The target was phosphoribosyl-AMP cyclohydrolase, an enzyme of histidine biosynthesis, and the binder was a nanobody. All structures and effects below came from computational prediction and may differ from real binding.

Target sequence: MGEISLAAIAEYWSSLKPNENGLVPVITTDHSTKQVLMMAWMNEESFTKTLQTKNVTYYSRSRNKLWVKGEESGNTQRLKELRIDCDADTILIAVEQKGEACHTGNKTCFDGVLVWSEK

Starting nanobody, numbered sequentially rather than by an antibody scheme: EVQLVESGGGLVQAGESLRLSCAASGSTSSIRLYGWYRQPPGKQREGVAAITDSGNKYYAESVKGRFAISKANAKNTVYLQMNSLRPEDTAVYYCKVVEPMVQYWGQGTQVTVSS

This is the structural model for those sequences.
Amino acid sequence: MGEISLAAIAEYWSSLKPNENGLVPVITTDHSTKQVLMMAWMNEESFTKTLQTKNVTYYSRSRNKLWVKGEESGNTQRLKELRIDCDADTILIAVEQKGEACHTGNKTCFDGVLVWSEK
Amino acid sequence: EVQLVESGGGLVQAGESLRLSCAASGSTSSIRLYGWYRQPPGKQREGVAAITDSGNKYYAESVKGRFAISKANAKNTVYLQMNSLRPEDTAVYYCKVVEPMVQYWGQGTQVTVSS
Repeated sequence: MGEISLAAIAEYWSSLKPNENGLVPVITTDHSTKQVLMMAWMNEESFTKTLQTKNVTYYSRSRNKLWVKGEESGNTQRLKELRIDCDADTILIAVEQKGEACHTGNKTCFDGVLVWSEK
Repeated sequence: EVQLVESGGGLVQAGESLRLSCAASGSTSSIRLYGWYRQPPGKQREGVAAITDSGNKYYAESVKGRFAISKANAKNTVYLQMNSLRPEDTAVYYCKVVEPMVQYWGQGTQVTVSS
């Protein structure tokens, strides 16, 4: 069964530890490659919308509103799995990513600057 | 740590009403959600209704329009008003509270609805 009830969603959100602004960080990975694509934030509304629709929805801190990932660009993220970390303060999602995850046009938001790596 | 005291169960006829209560005590300032669950005979426990600390309410589809959840903030008490009861509502009803990382369950109260 892929459907999760609103009551269950509210219960899972109530078990989380949002920050003082009501937000929980989200690490987003590619379901097939396991590559980390981006990090963003969810509030209760975006968490609920993501679980109900499977269309990953974040909370934009800079615009103070929800954003459905890829709604305008077509670079959407379909939720395949959602996990809560052991401290209940971080969400990990695995997604089916259409196109590029980053607004810069890169596959991931971490493709741009390499600060250091071991040889 | 939270302690829960449930009350209000019993035997009623189909079509009648019952009101369940669950009083929470102890360290209640972190409660984020109160919930009611039920376990019908021979079935798995299922969610019935929930209310968050902000007042948002949720219901299972099978009870919408018949059951109403509410809370009395001053008493840390959650209620489940059960109207138009049906034999299939027969179950042990459990109160649950949810805090970050922790949840607490009541001992359950029997509701039996005869035809």

The site comprised a helical face of the target (L6, A7, A10, E11, S14 and S15), the following loop (L16 and K17) and a second loop around A88. The nanobody met it with all three CDRs and framework Y37, which hydrogen-bonded to target E11. The starting design served as the initial running best.

## Candidate 1: L33N

Binder L33, in CDR1, lay against target A10, E11 and S14. With asparagine there, the nanobody was predicted to bind more weakly. It could not be placed reliably on the target, possibly because a small polar amide covered the helix less well than leucine.

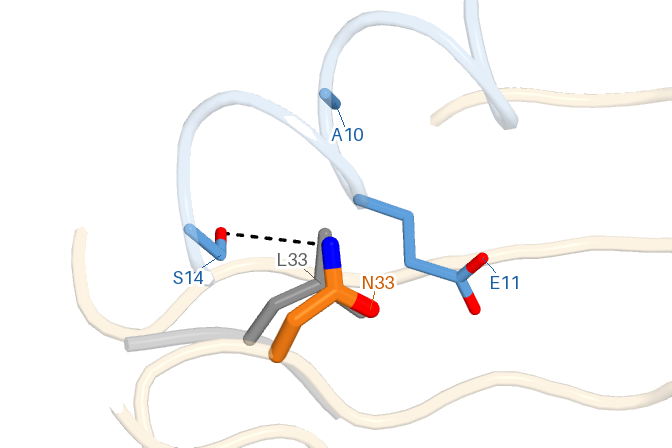
L33N beside target A10, E11 and S14, with the old side chain gray, the new one orange and target residues blue. In every panel, a dashed line is a polar contact in that particular model; some don't hold up in repeat predictions, and the text doesn't count them.

## Candidate 2: R32Y and Y58I

In CDR1, binder R32 touched target S14 and hydrogen-bonded to the L16 backbone, while Y58 in CDR2 covered target L6, A7 and A10. The pair was predicted to be strongly damaging. No dependable pose emerged, and loss of either the arginine or the flat ring could have been responsible.

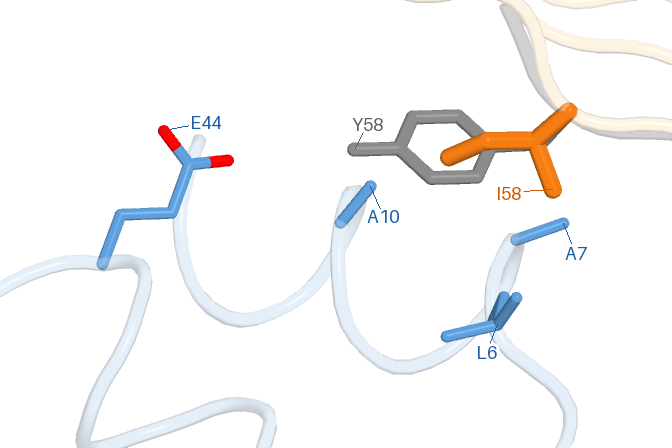
Y58I laid onto the earlier pose, near target L6, A7, A10 and E44.

## Candidate 3: L33I and Y58V

These mutations put β-branched side chains in place of binder L33 and Y58, which flanked target A10. Binding was predicted to be much weaker, and the pose was uncertain. Valine may have been too short to replace the ring, or isoleucine the wrong shape.

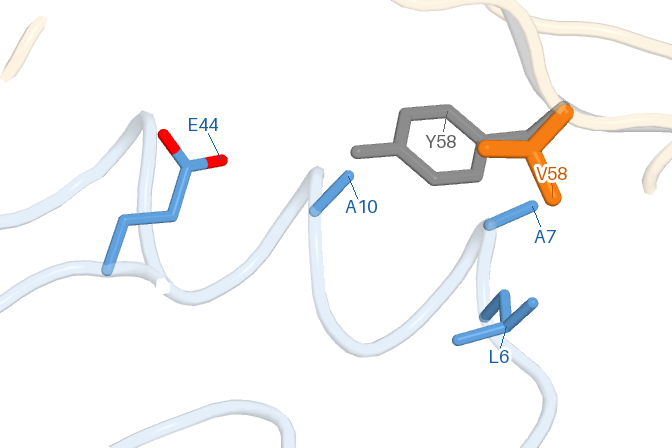
Y58V laid onto the earlier pose, near target L6, A7, A10 and E44.

## Candidate 4: L33P and Y58L

The same two helix-contacting binder residues became proline and leucine. This candidate was predicted to bind far more weakly, with no well-defined placement. Proline may have distorted CDR1, and leucine lacked tyrosine's broad face.

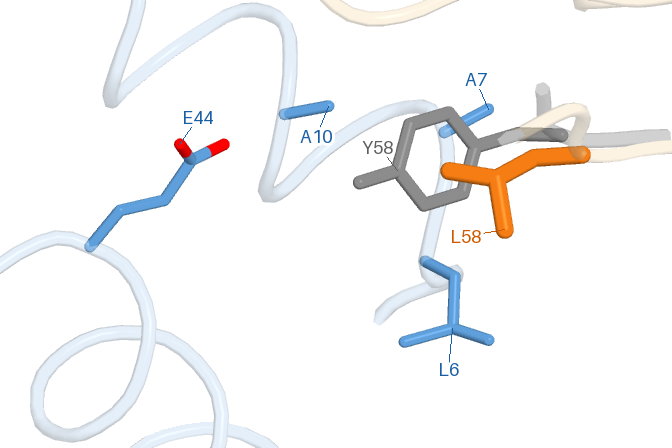
Y58L laid onto the earlier pose, near target L6, A7, A10 and E44.

## Candidate 5: R32Y and Y58E

Tyrosine replaced binder R32 beside target S14 and L16, and glutamate replaced Y58 over target L6, A7 and A10. The combination was predicted to be severely damaging and gave no trustworthy pose. A carboxylate would probably suit that nonpolar patch poorly, although R32Y may also have contributed.

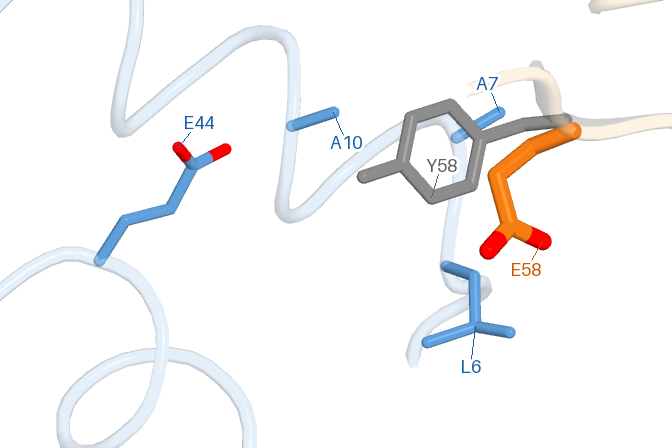
Y58E laid onto the earlier pose, near target L6, A7, A10 and E44.

## Candidate 6: Y58F and P100Y

Y58F removed the hydroxyl from the binder's ring over the helix, and P100Y replaced a CDR3 proline resting on target K17. Weaker binding was predicted. The pose was unresolved, so loss of the hydroxyl could not be separated from a bulkier, perhaps less rigid CDR3.

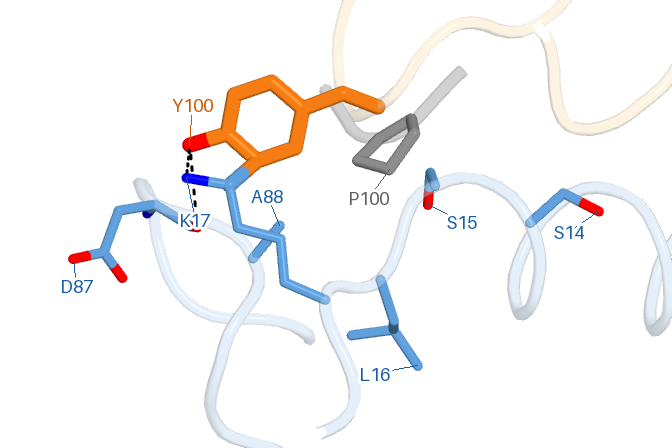
P100Y near target S14, S15, L16, K17, D87 and A88.

## Candidate 7: E99Q

Binder E99, in CDR3, only grazed target S14 and S15. Glutamine was predicted to be tolerated, with essentially no change in binding. It made the same marginal contacts, suggesting that the charge mattered little. The starting design remained the running best.

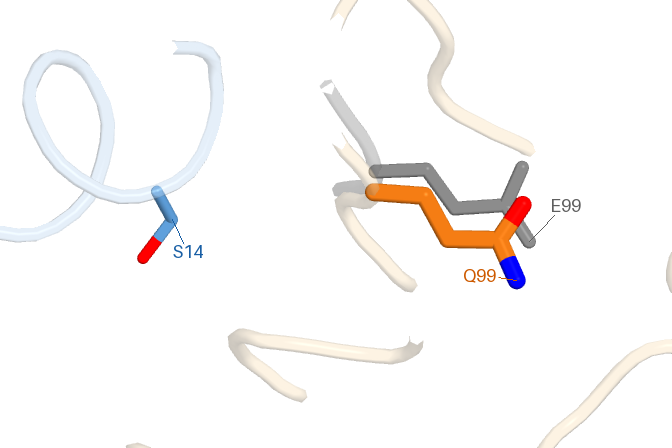
E99Q near target S14.

## Candidate 8: L33F and E99M

Phenylalanine replaced binder L33 against target A10, E11 and S14, and methionine replaced the peripheral E99. This candidate was predicted to bind more tightly and became the running best. Both new residues kept their predecessors' contacts. The ring plausibly covered the helix more fully, but this comparison did not separate the mutations.

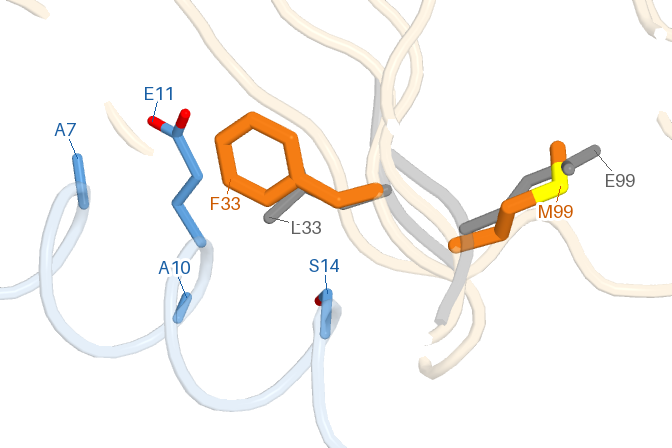
L33F and E99M, with target A7, A10, E11 and S14.

## Candidate 9: F33K and M101V

Binder F33 lay on the helix, while M101 in CDR3 touched target K17 and D87 and made a backbone-to-backbone hydrogen bond with S15. Their replacement was predicted to be highly damaging, and no reliable complex formed. Despite the nearby target E11, lysine may have been a poor substitute for the ring; valine may also have constrained CDR3.

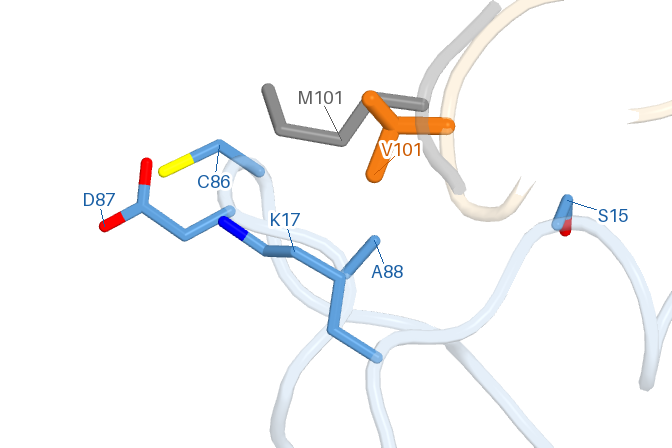
M101V laid onto the earlier pose, near target S15, K17, D87 and A88.

## Candidate 10: N56T and M101R

Binder N56, in CDR2, had no stable target contact, whereas M101 met target S15, K17 and D87. The pair was predicted to be advantageous and was carried into the running best. T56 also lacked stable contact. R101 kept methionine's interactions and added a hydrogen bond to the target D87 backbone and a salt bridge with D89. These may have helped, though neither mutation was tested alone.

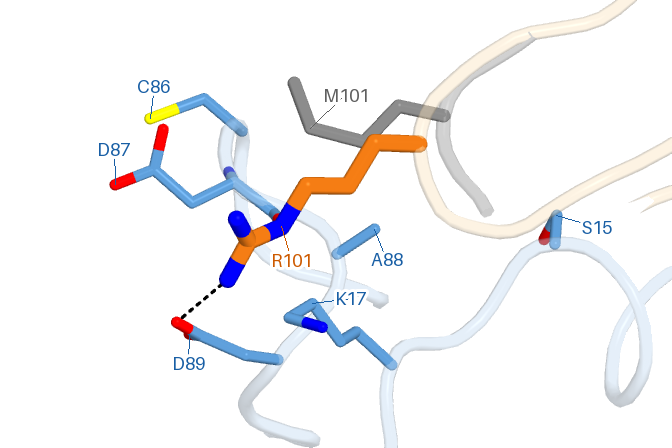
M101R near target S15, K17, D87, A88 and D89.

## Candidate 11: K96H and M99T

In CDR3, binder K96 formed a salt bridge with target E11, and M99 brushed S14 and S15. Much weaker binding was predicted for the double mutant. T99 stayed peripheral, but H96 scarcely reached E11. The pose shifted, and R101 lost its hydrogen bond to target D87 and salt bridge with D89. Histidine, shorter and mostly uncharged, probably could not anchor the nanobody as lysine had.

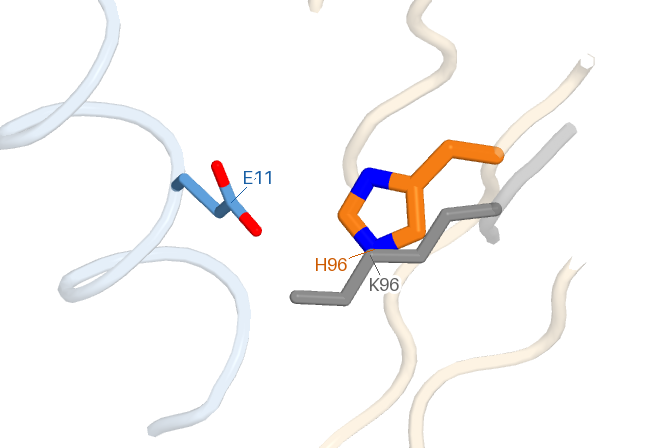
K96H near target E11.

## Candidate 12: R32Y and R101D

Binder R32, by now touching only target S14, became tyrosine, and R101, beside target D87 and D89, became aspartate. The nanobody was predicted to bind far more weakly and could not be positioned with confidence. Repulsion between aspartates was plausible, but R32Y had also appeared in earlier unfavorable pairs.

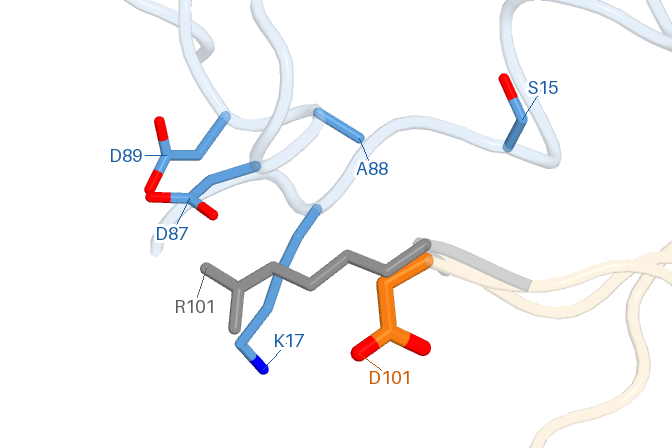
R101D laid onto the earlier pose, near target S15, K17, D87, A88 and D89.

## Candidate 13: F33H and T52V

Binder F33 covered target A10, E11 and S14, and T52 in CDR2 lightly touched A10. These mutations were predicted to be strongly damaging. H33 kept E11 and S14 but lost A10, while V52 only skimmed A10 and S14. The smaller, more polar ring probably covered the alanine less well, although valine's effect was not isolated.

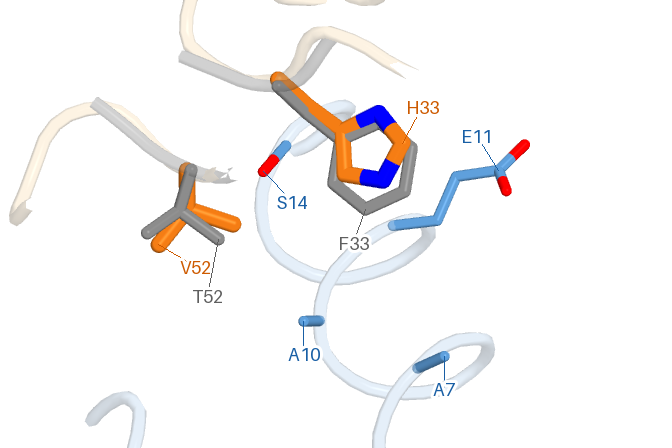
F33H and T52V, with target A7, A10, E11 and S14.

## Candidate 14: K96N and R101H

These mutations replaced the binder's salt-bridge partners for target E11 and D89, respectively. Predicted binding weakened greatly, and no convincing pose remained. Asparagine could not supply the charge paired with E11, a likely cause that was not separated from R101H.

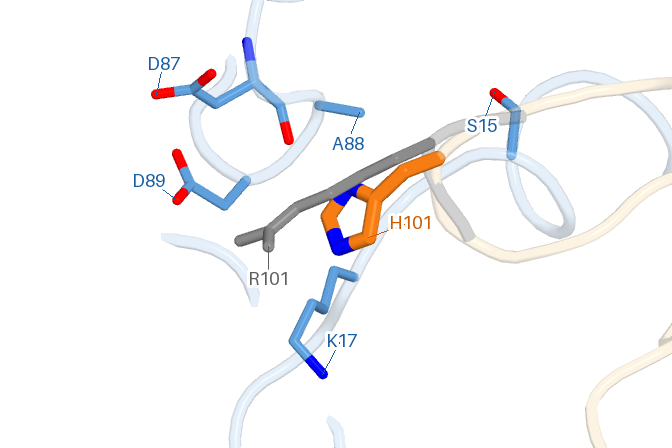
R101H laid onto the earlier pose, near target S15, K17, D87, A88 and D89.

## Candidate 15: F33L

Binder F33, on target A10, E11 and S14, reverted to leucine. This single mutation was predicted to be highly damaging. Leucine touched the same residues, so the ring's advantage probably lay in the extent or fit of its surface.

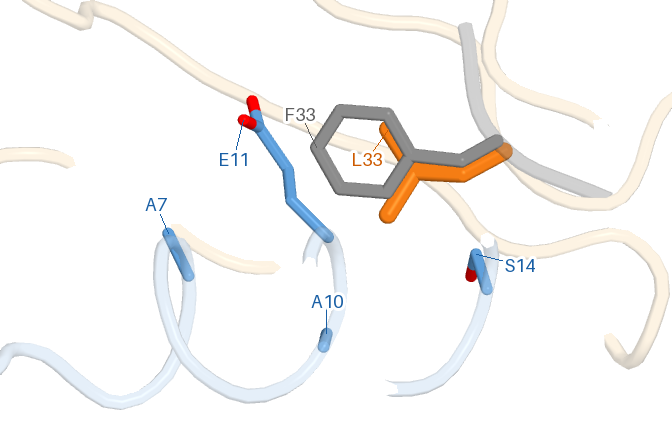
F33L near target A7, A10, E11 and S14.

## Candidate 16: F33L and D53E

The same reversion on the helix accompanied a change at binder D53, a CDR2 residue without persistent target contact. Again, much weaker binding was predicted. L33 retained its neighbors, E53 gained no steady contact, and R101 lost its salt bridge with target D89. Loss of the ring was probably enough to explain the result.

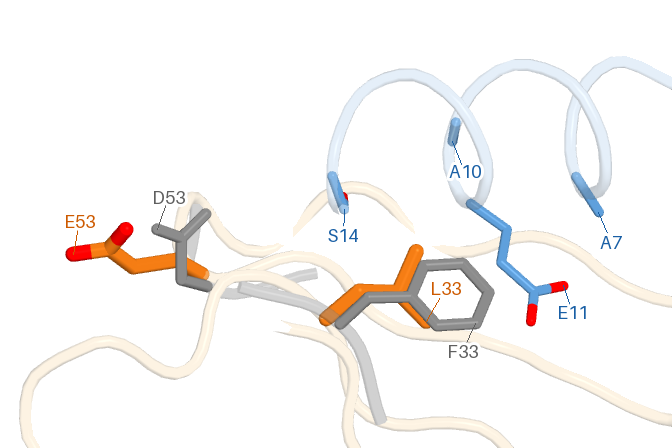
F33L and D53E, with target A7, A10, E11 and S14.

## Candidate 17: R101G

Binder R101 touched target K17 and interacted with S15, D87 and D89. With glycine in its place, the nanobody was predicted to bind more tightly and became the running best. Only the backbone hydrogen bond to S15 remained, so arginine's side-chain interactions were dispensable. The contacts did not explain the gain, though glycine may have eased backbone strain.

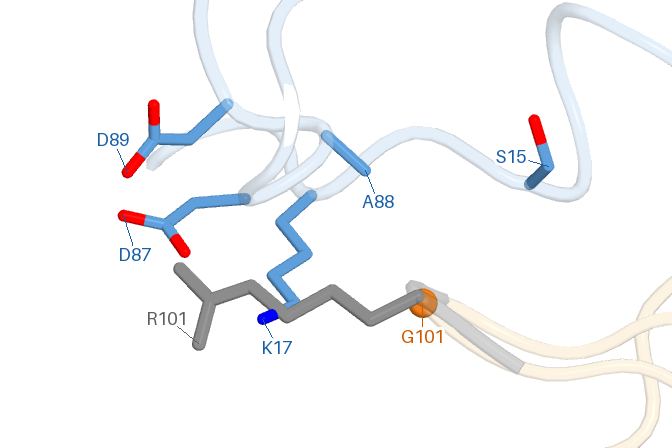
R101G near target S15, K17, D87, A88 and D89.

## Candidate 18: R32F and G101N

Binder R32 rested on target S14, and G101 hydrogen-bonded to the S15 backbone. The pair was predicted to be severely damaging. The nanobody shifted, bringing F32 onto target A7 and leaving N101 just touching L6. Binder Y37 and K96 lost their bonds to target E11, and Y58 left L6. Either mutation could have prompted the displacement.

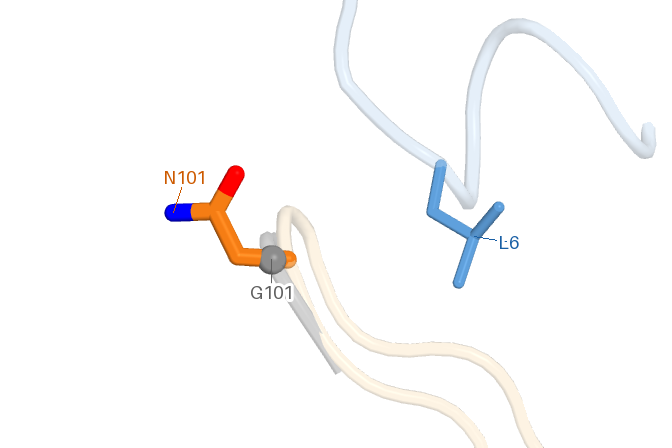
G101N near target L6, with the old binder laid onto the new pose.

## Final design

Candidate 17 was the best overall, carrying L33F, N56T, E99M and M101G relative to the start. It was predicted to bind far more tightly than the starting nanobody, with moderate confidence in the modelled interface.

Final sequence: EVQLVESGGGLVQAGESLRLSCAASGSTSSIRFYGWYRQPPGKQREGVAAITDSGTKYYAESVKGRFAISKANAKNTVYLQMNSLRPEDTAVYYCKVVMPGVQYWGQGTQVTVSS

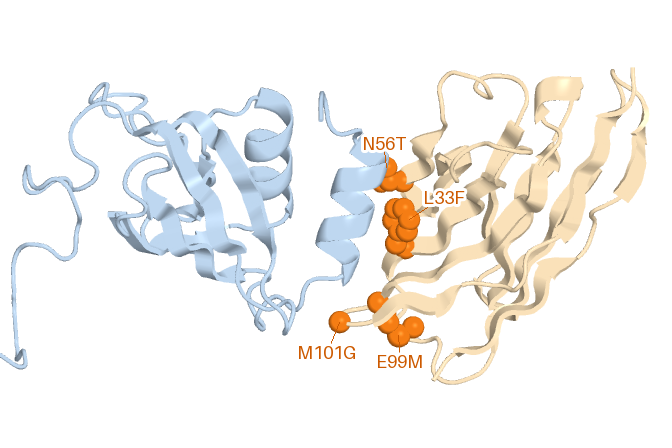
The final complex, with the target pale blue, the binder pale orange and side chains that differ from the start as orange spheres.

## What the predictions favored

The predictions favored broad aromatic coverage of the target helix. Binder F33 over target A10, E11 and S14 had the most direct support, since leucine alone was much worse and candidates with polar or charged replacements also fared poorly. Binder Y58 covered target L6, A7 and A10, and R32 lay on S14. Every candidate replacing either was unfavorable, though always with a second mutation present.

Target E11 appeared to need a long, positive side chain at binder position 96, accompanied by the hydrogen bond from Y37. In CDR3, V98 lay on target E11, S14 and S15, and P100 on K17. At binder position 101, glycine was preferred to arginine and kept the backbone bond to target S15, while peripheral position 99 accepted glutamine.

The predictions thus argued against shrinking the aromatic residues, placing polar groups over the nonpolar part of the helix, removing the charge paired with target E11, or assuming that an extra salt bridge to the acidic loop must improve a design.